# A helical minibinder against a bacterial acylphosphatase

A phenylalanine on a surface loop marked one side of the site on the target, a bacterial acylphosphatase. Nearby lay a glycine-rich loop and a helix bearing a tryptophan and several arginines. A 65-residue minibinder was edited against this surface, and each trial was compared with the incumbent, the best design up to that point. None of these binders was made or assayed; all structures and binding effects were predictions.

Target sequence: MISAHILLGGIVQGVGFRWFVRREADRLGLTGTVKNLADGSVEIHVEGEREVIDDFVELLKVGNGFSRVDSCRLNLSDDLRGYKEFKILLTGY

Starting binder: QPSADDYIDIAKDLAEEAKPNPKKLSKIQRKRLKRAVKELKKYLKKNPNDKENKEILKIAEGRLA

Computed backbone of the complex, before any changes:
């Protein structure tokens, strides 16, 4: 179990991306959060097995049928928050 | 090709956007939302007790009116 902090830039807001992220996380058994940031990026905190998180990141870079991921910043950590489900955080930080 | 789920997700995203101060839909957003409404209606015929997606459909149709 590790945690990942993921920042995605590009055409990632207003295209259904956060719901796509939750759906993929749920399918992969990952927990955490996703939210839109004011600068137009999407921020994800996710916890799970390293190999599953790696697969998840690649799925997010491919995106849904409307998104375009132009940048991805990934930071891995052994510090777990203990998320119990994957949630979309509405508006704001 | 965008999936049915991709279109339904568009409706959810645009429904969230509408709550505080809805912006006018762009031409492409309107086209996508019209398709999303079709996919939501198909989904709800098979899933008539999904209250969340019923509310999403209501908001989506309101933005298209």
């Amino acid at each position: 179990m590790i945690s990942a902090h993921i920042l995605l830039g590009g055409i990632v807001q207003g295209v259904g991306f956060r719901w796509f992220v939750r759906r993929e996380a749920d399918r992969l058994g990952l927990t955490g959060t996703v939210k839109n940031l004011a600068d137009g990026s999407v921020e994800i905190h996710v916890e799970g097995e390293r190999e599953v998180i790696d697969d998840f990141v690649e799925l997010l870079k491919v995106g849904n049928g409307f998104s375009r991921v132009d940048s991805c910043r990934l930071n891995l950590s052994d510090d777990l928050r203990g998320y119990k489900e994957f949630k979309i955080l509405l508006t704001g930080y | 090709q965008p999936s049915a789920d991709d279109y339904i997700d568009i409706a959810k995203d645009l429904a969230e956007e509408a709550k505080p101060n809805p912006k006018k839909l762009s031409k492409i957003q309107r086209k996508r939302l019209k398709r999303a409404v079709k996919e939501l209606k198909k989904y709800l015929k098979k899933n008539p007790n999904d209250k969340e997606n019923k509310e999403i459909l209501k908001i989506a149709e309101g933005r298209l009116a």

The binder's first helix lay across the site, with D5, D6 and D9 near target R23, and D13 and E16 near target R18. Binder P2, Y7, I10 and R32 gathered around the loop phenylalanine, target F66.

## The glycine-rich loop and F66

Trial 1 made the edit D13->L in the first helix. The aspartate had hydrogen bonded to the backbone of target G14, V15 and G16, rested against W19 and formed a salt bridge with R18. The predicted loss was large, and the variant could not be placed reliably on the target. Backbone amides at the start of a helix often cradle an anion, and leucine probably left such a site without a partner.

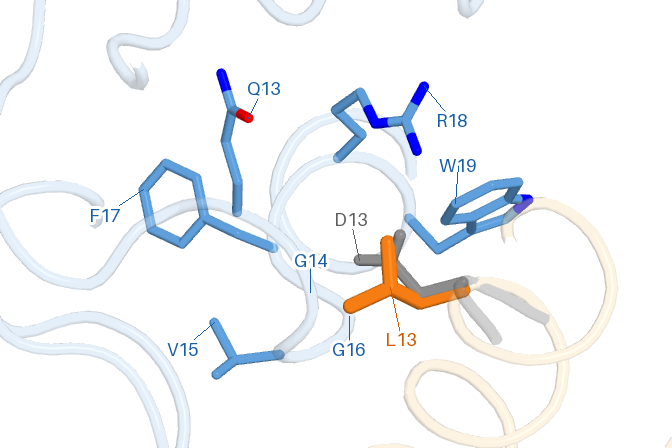
D13->L laid onto the earlier design's pose, with the old side chain gray, the new one orange and target residues Q13 through W19 blue. The close-ups each come from a single predicted structure, whose polar contacts are dashed; the text counts only contacts that most of the models share.

In trial 2, R32->M replaced a second-helix arginine that leaned on target F66. This was expected to hurt. Methionine still touched F66, but binder P2 and D6 lost their contacts with target G65. Arginine apparently supplied something beyond a long, flexible chain.

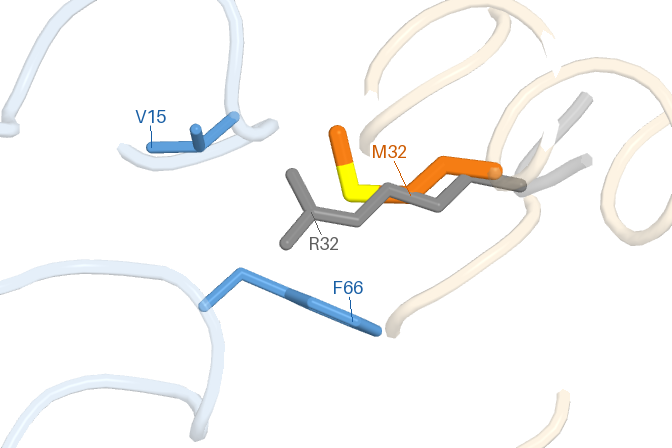
R32->M beside target V15 and F66.

Binder Y7, on the first helix, also lay against target F66, and trial 3 introduced Y7->E. A large predicted loss followed, with no dependable binding arrangement. Exchanging an aromatic ring for a carboxylate likely uncovered the phenylalanine and set a charge beside its nonpolar face.

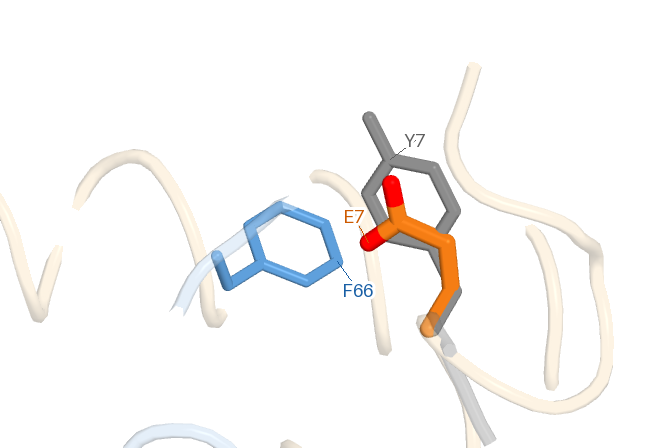
Y7->E next to target F66.

## Around R23 on the target helix

Trial 4, D5->Y, altered an aspartate early in the first helix that touched target R23 and paired with its charge. Predicted binding stayed about level, so the edit was not kept. Tyrosine lay against R23 without the salt bridge, and binder D13 lost its hydrogen bond to target G14. The charge at position 5 seemed dispensable.

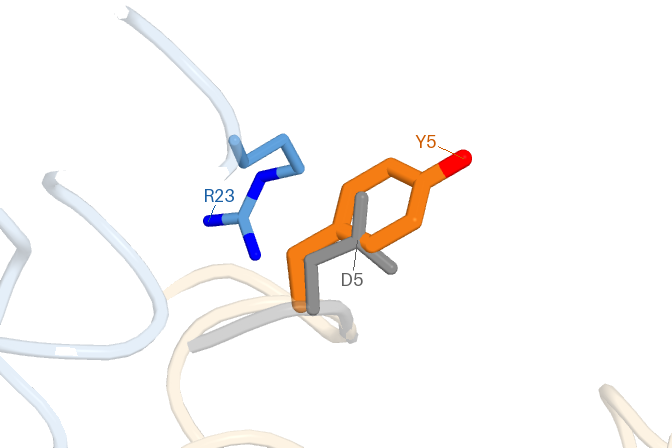
D5->Y alongside target R23.

One turn along, binder D9 contacted target G16 and W19, hydrogen bonded to the F20 backbone and formed a salt bridge with R23. Its replacement in trial 5, D9->L, gave a predicted loss. Leucine retained only W19, while binder P2 and D6 lost target G65 and binder D5 stopped resting on R23. The carboxylate had probably helped seat the binder against the target helix.

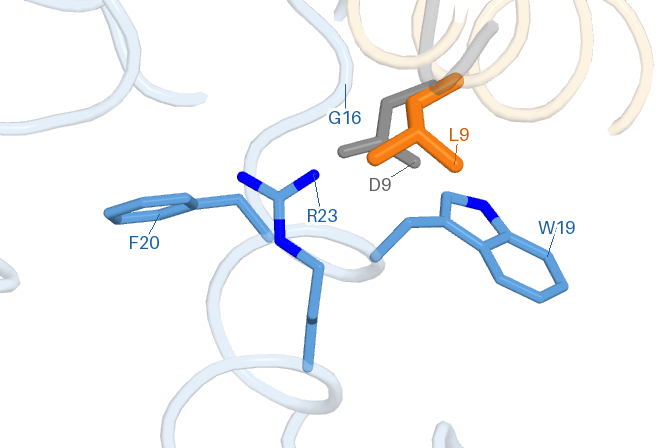
D9->L among target G16, W19, F20 and R23.

Trial 6 applied D5->S to the aspartate paired with target R23. The edit was expected to make little difference and was set aside. Serine only grazed R23, which supported the inference that this salt bridge contributed little.

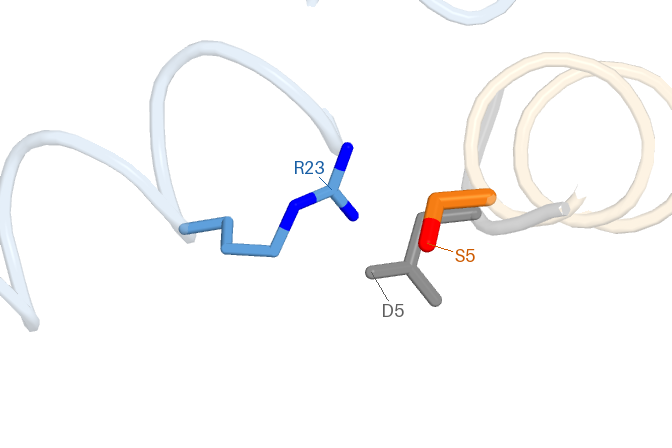
D5->S near target R23.

## The V15 and F66 patch and neighboring W19

With R32->E, trial 7 reversed the charge of the binder arginine lying on target F66. It was expected to hurt badly, and no convincing complex emerged. Since removing the charge had been unfavorable and reversing it more so, arginine may have offset the binder's acidic first helix, although the contacts did not establish this.

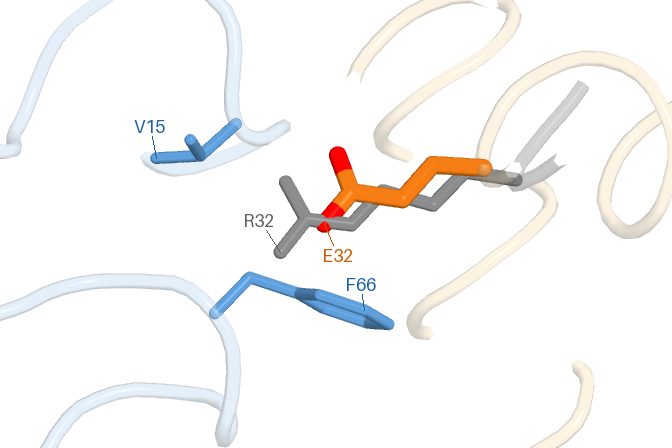
R32->E with target V15 and F66.

Trial 8 shortened a first-helix side chain that touched target V15 and F66, through I10->V. The result was a predicted gain, and this variant replaced the starting design as the incumbent. Valine touched the same residues, so the contacts alone did not explain the gain. A slightly smaller branched side chain may have fitted the nonpolar patch more comfortably.

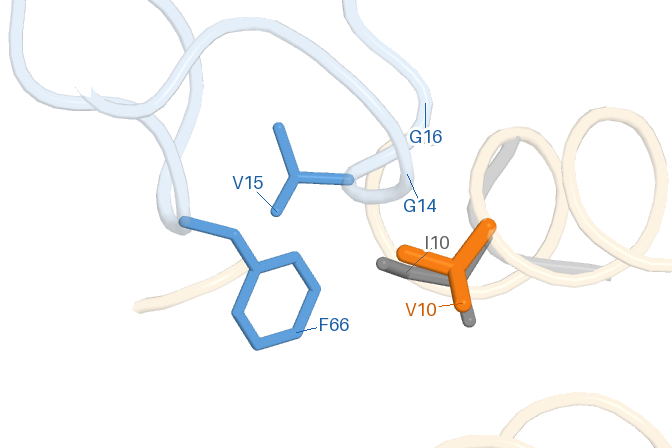
I10->V facing target G14, V15, G16 and F66.

On that V10 background, trial 9 tested R32->W at the arginine beside target F66. A predicted loss resulted. Tryptophan reached both V15 and F66, and binder D6 regained a salt bridge to target R23 that the incumbent lacked. However, D6 lost G65 and F66, and binder P2 lost G65. Like methionine, tryptophan offered nonpolar contact but apparently could not substitute for the positive charge.

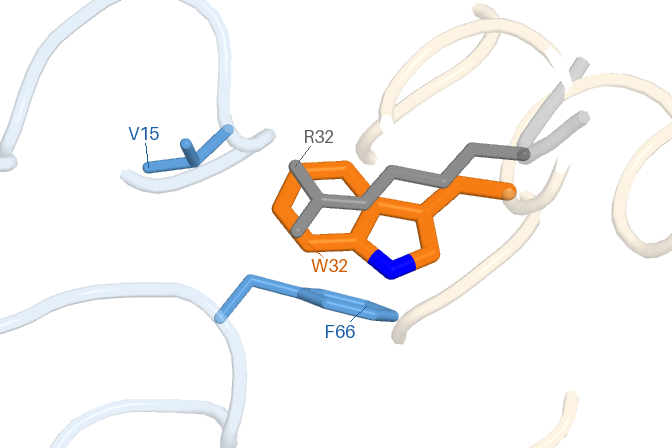
R32->W against target V15 and F66.

In trial 10, K12->P changed a first-helix lysine that rested on target W19. The predicted loss was severe, leaving the binder without a credible placement. Proline lacks the amide hydrogen needed within a helix, so it likely distorted the segment carrying binder D9 and D13.

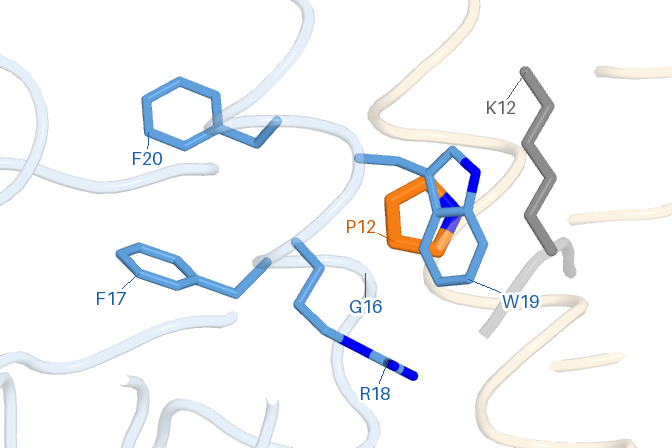
K12->P laid onto the earlier design's pose, beside target G16 through F20.

## The G65 loop and the adjacent helix face

In the incumbent, binder D6 touched target N64 and F66 and hydrogen bonded to the G65 backbone. Trial 11, D6->L, was predicted to be roughly neutral and was not carried forward. Leucine kept N64 and F66 without the hydrogen bond, and binder L14 now met target G14, while binder P2 lost G65 and D5 lost R23. Nonpolar contact may have compensated, or the G65 contacts may have mattered little in the earlier losses.

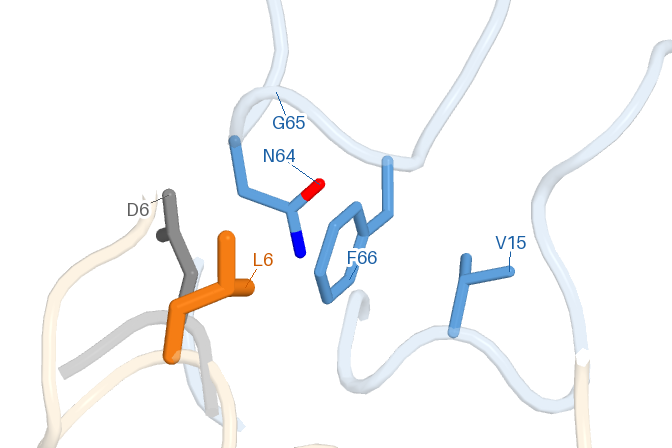
D6->L amid target V15, N64, G65 and F66.

Trial 12 made P2->I in the loop before the first helix, where proline sat against target G65 and F66. The edit was expected to hurt. Isoleucine kept both partners, leaving no explanation in the contacts, though proline's rigidity may have steadied this end of the binder.

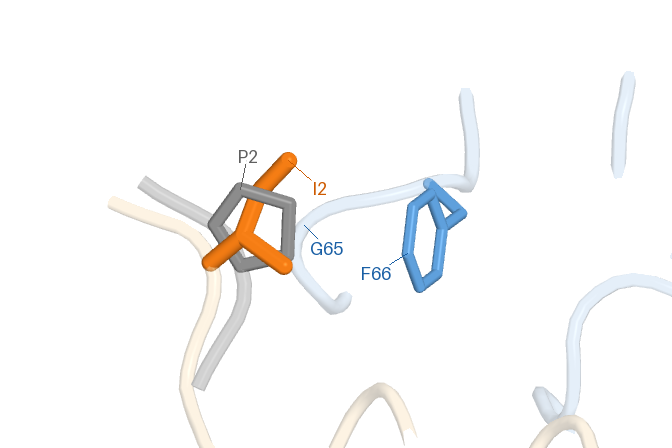
P2->I beside target G65 and F66.

D9->E, in trial 13, lengthened the aspartate that touched target G16 and W19 and paired with R23. This brought a predicted loss. Glutamate nevertheless preserved those interactions and reached target F20, and binder D6 gained a salt bridge with R23. Taken with the leucine trial, this suggested that position 9 needed short reach as well as negative charge.

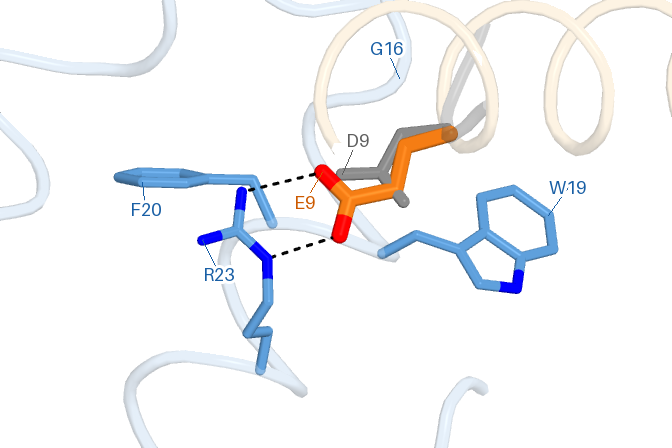
D9->E with target G16, W19, F20 and R23.

## The target's C-terminal loop

Trial 14 introduced P20->I at the far end of the first helix, where proline had made no lasting contact with the target. It was expected to help, and the design carrying V10 and I20 became the incumbent. Isoleucine rested against target T91. The benefit could have come from that contact, from relieving the helix of a proline, or from both.

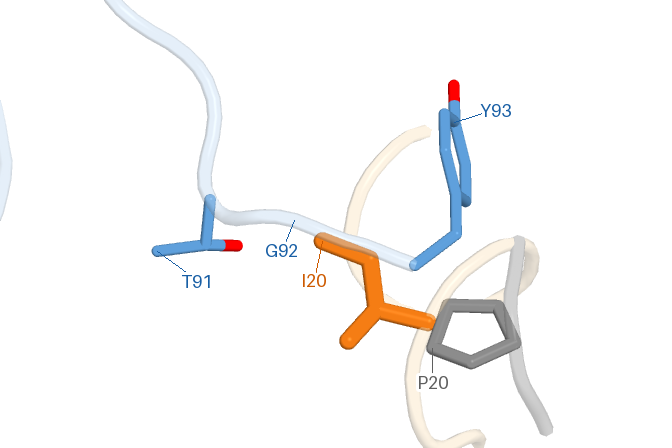
P20->I near target T91, G92 and Y93.

In trial 15, I20->V trimmed the side chain touching target T91. Predicted binding hardly moved, and isoleucine stayed. Valine merely brushed T91 and Y93, hinting that close contact mattered less than the absence of proline.

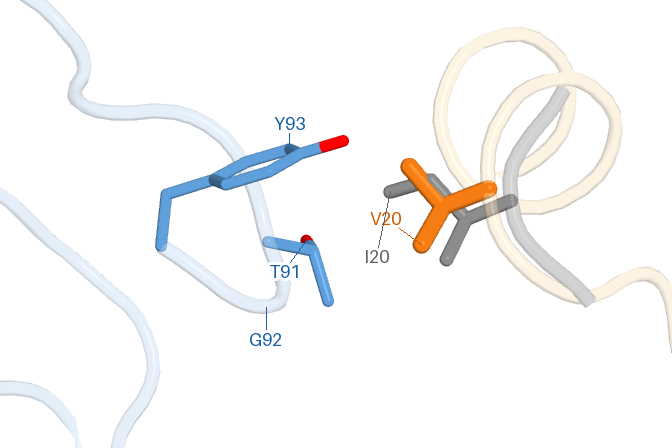
I20->V by target T91, G92 and Y93.

Trial 16 exchanged the same isoleucine on target T91 for a polar ring, through I20->H. Neither a clear gain nor a clear loss was predicted, so the incumbent remained. Histidine also lay against T91. Similar results from such different side chains again pointed to a backbone effect.

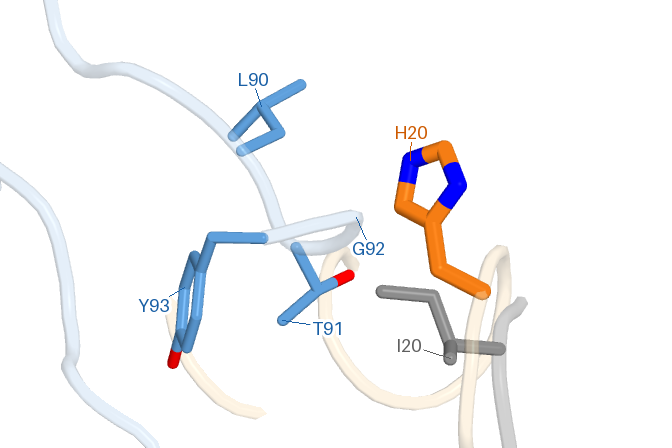
I20->H alongside target L90 through Y93.

## The backbone from G14 to G16

Trial 17 made D13->L in the incumbent, whose aspartate still bonded to the target backbone from G14 to G16, touched W19 and paired with R18. Once more the predicted loss was large, and no reliable placement was found. V10 and I20 apparently could not make up for the missing carboxylate.

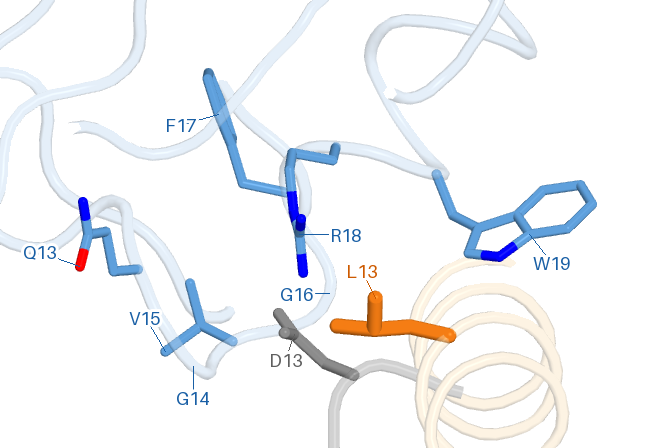
D13->L at target Q13 through W19.

In trial 18, D13->F put an aromatic ring in place of that aspartate, with its links to the target's glycine-rich loop, R18 and W19. This was expected to hurt greatly, and the binder's position was again uncertain. Like leucine, phenylalanine offered neither charge nor side-chain hydrogen bonds, the likely requirements of this site.

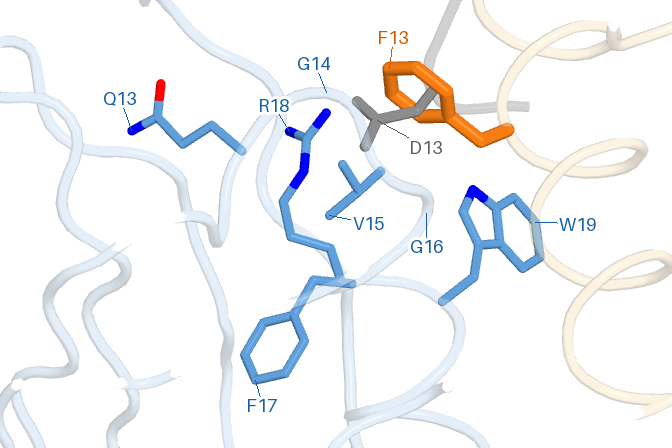
D13->F at target Q13 through W19.

## The interface as a whole

The best design was that of trial 14, carrying I10->V and P20->I. It showed a large predicted gain over the start, and its interface was modelled with confidence.

Final binder: QPSADDYIDVAKDLAEEAKINPKKLSKIQRKRLKRAVKELKKYLKKNPNDKENKEILKIAEGRLA

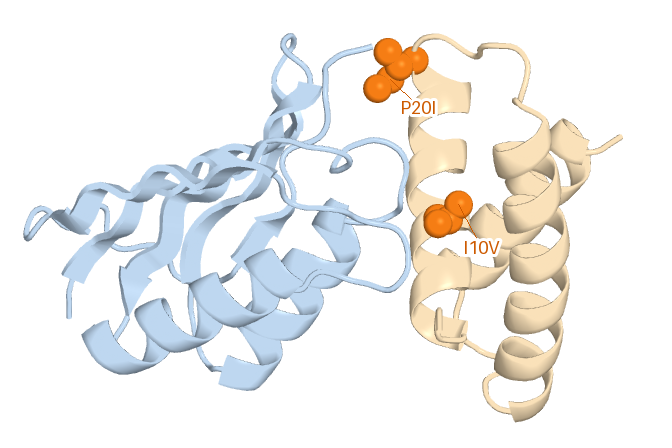
The final complex, with the target pale blue, the binder pale orange and the side chains that differ from the start as orange spheres.

The predictions favored an unbroken first helix presenting short acidic side chains: D13 for the target's G14 to G16 backbone and R18, and D9 for W19 and R23. Around target F66, they favored aromatic Y7, compact nonpolar V10, rigid P2 and positively charged R32. Binder positions 5 and 6 tolerated the replacements tried, and isoleucine, valine and histidine served about equally at position 20. The predictions argued against nonpolar residues at 9, 13 or 32, a longer acid at 9, a negative charge at 7 or 32, and proline at 12 or 20.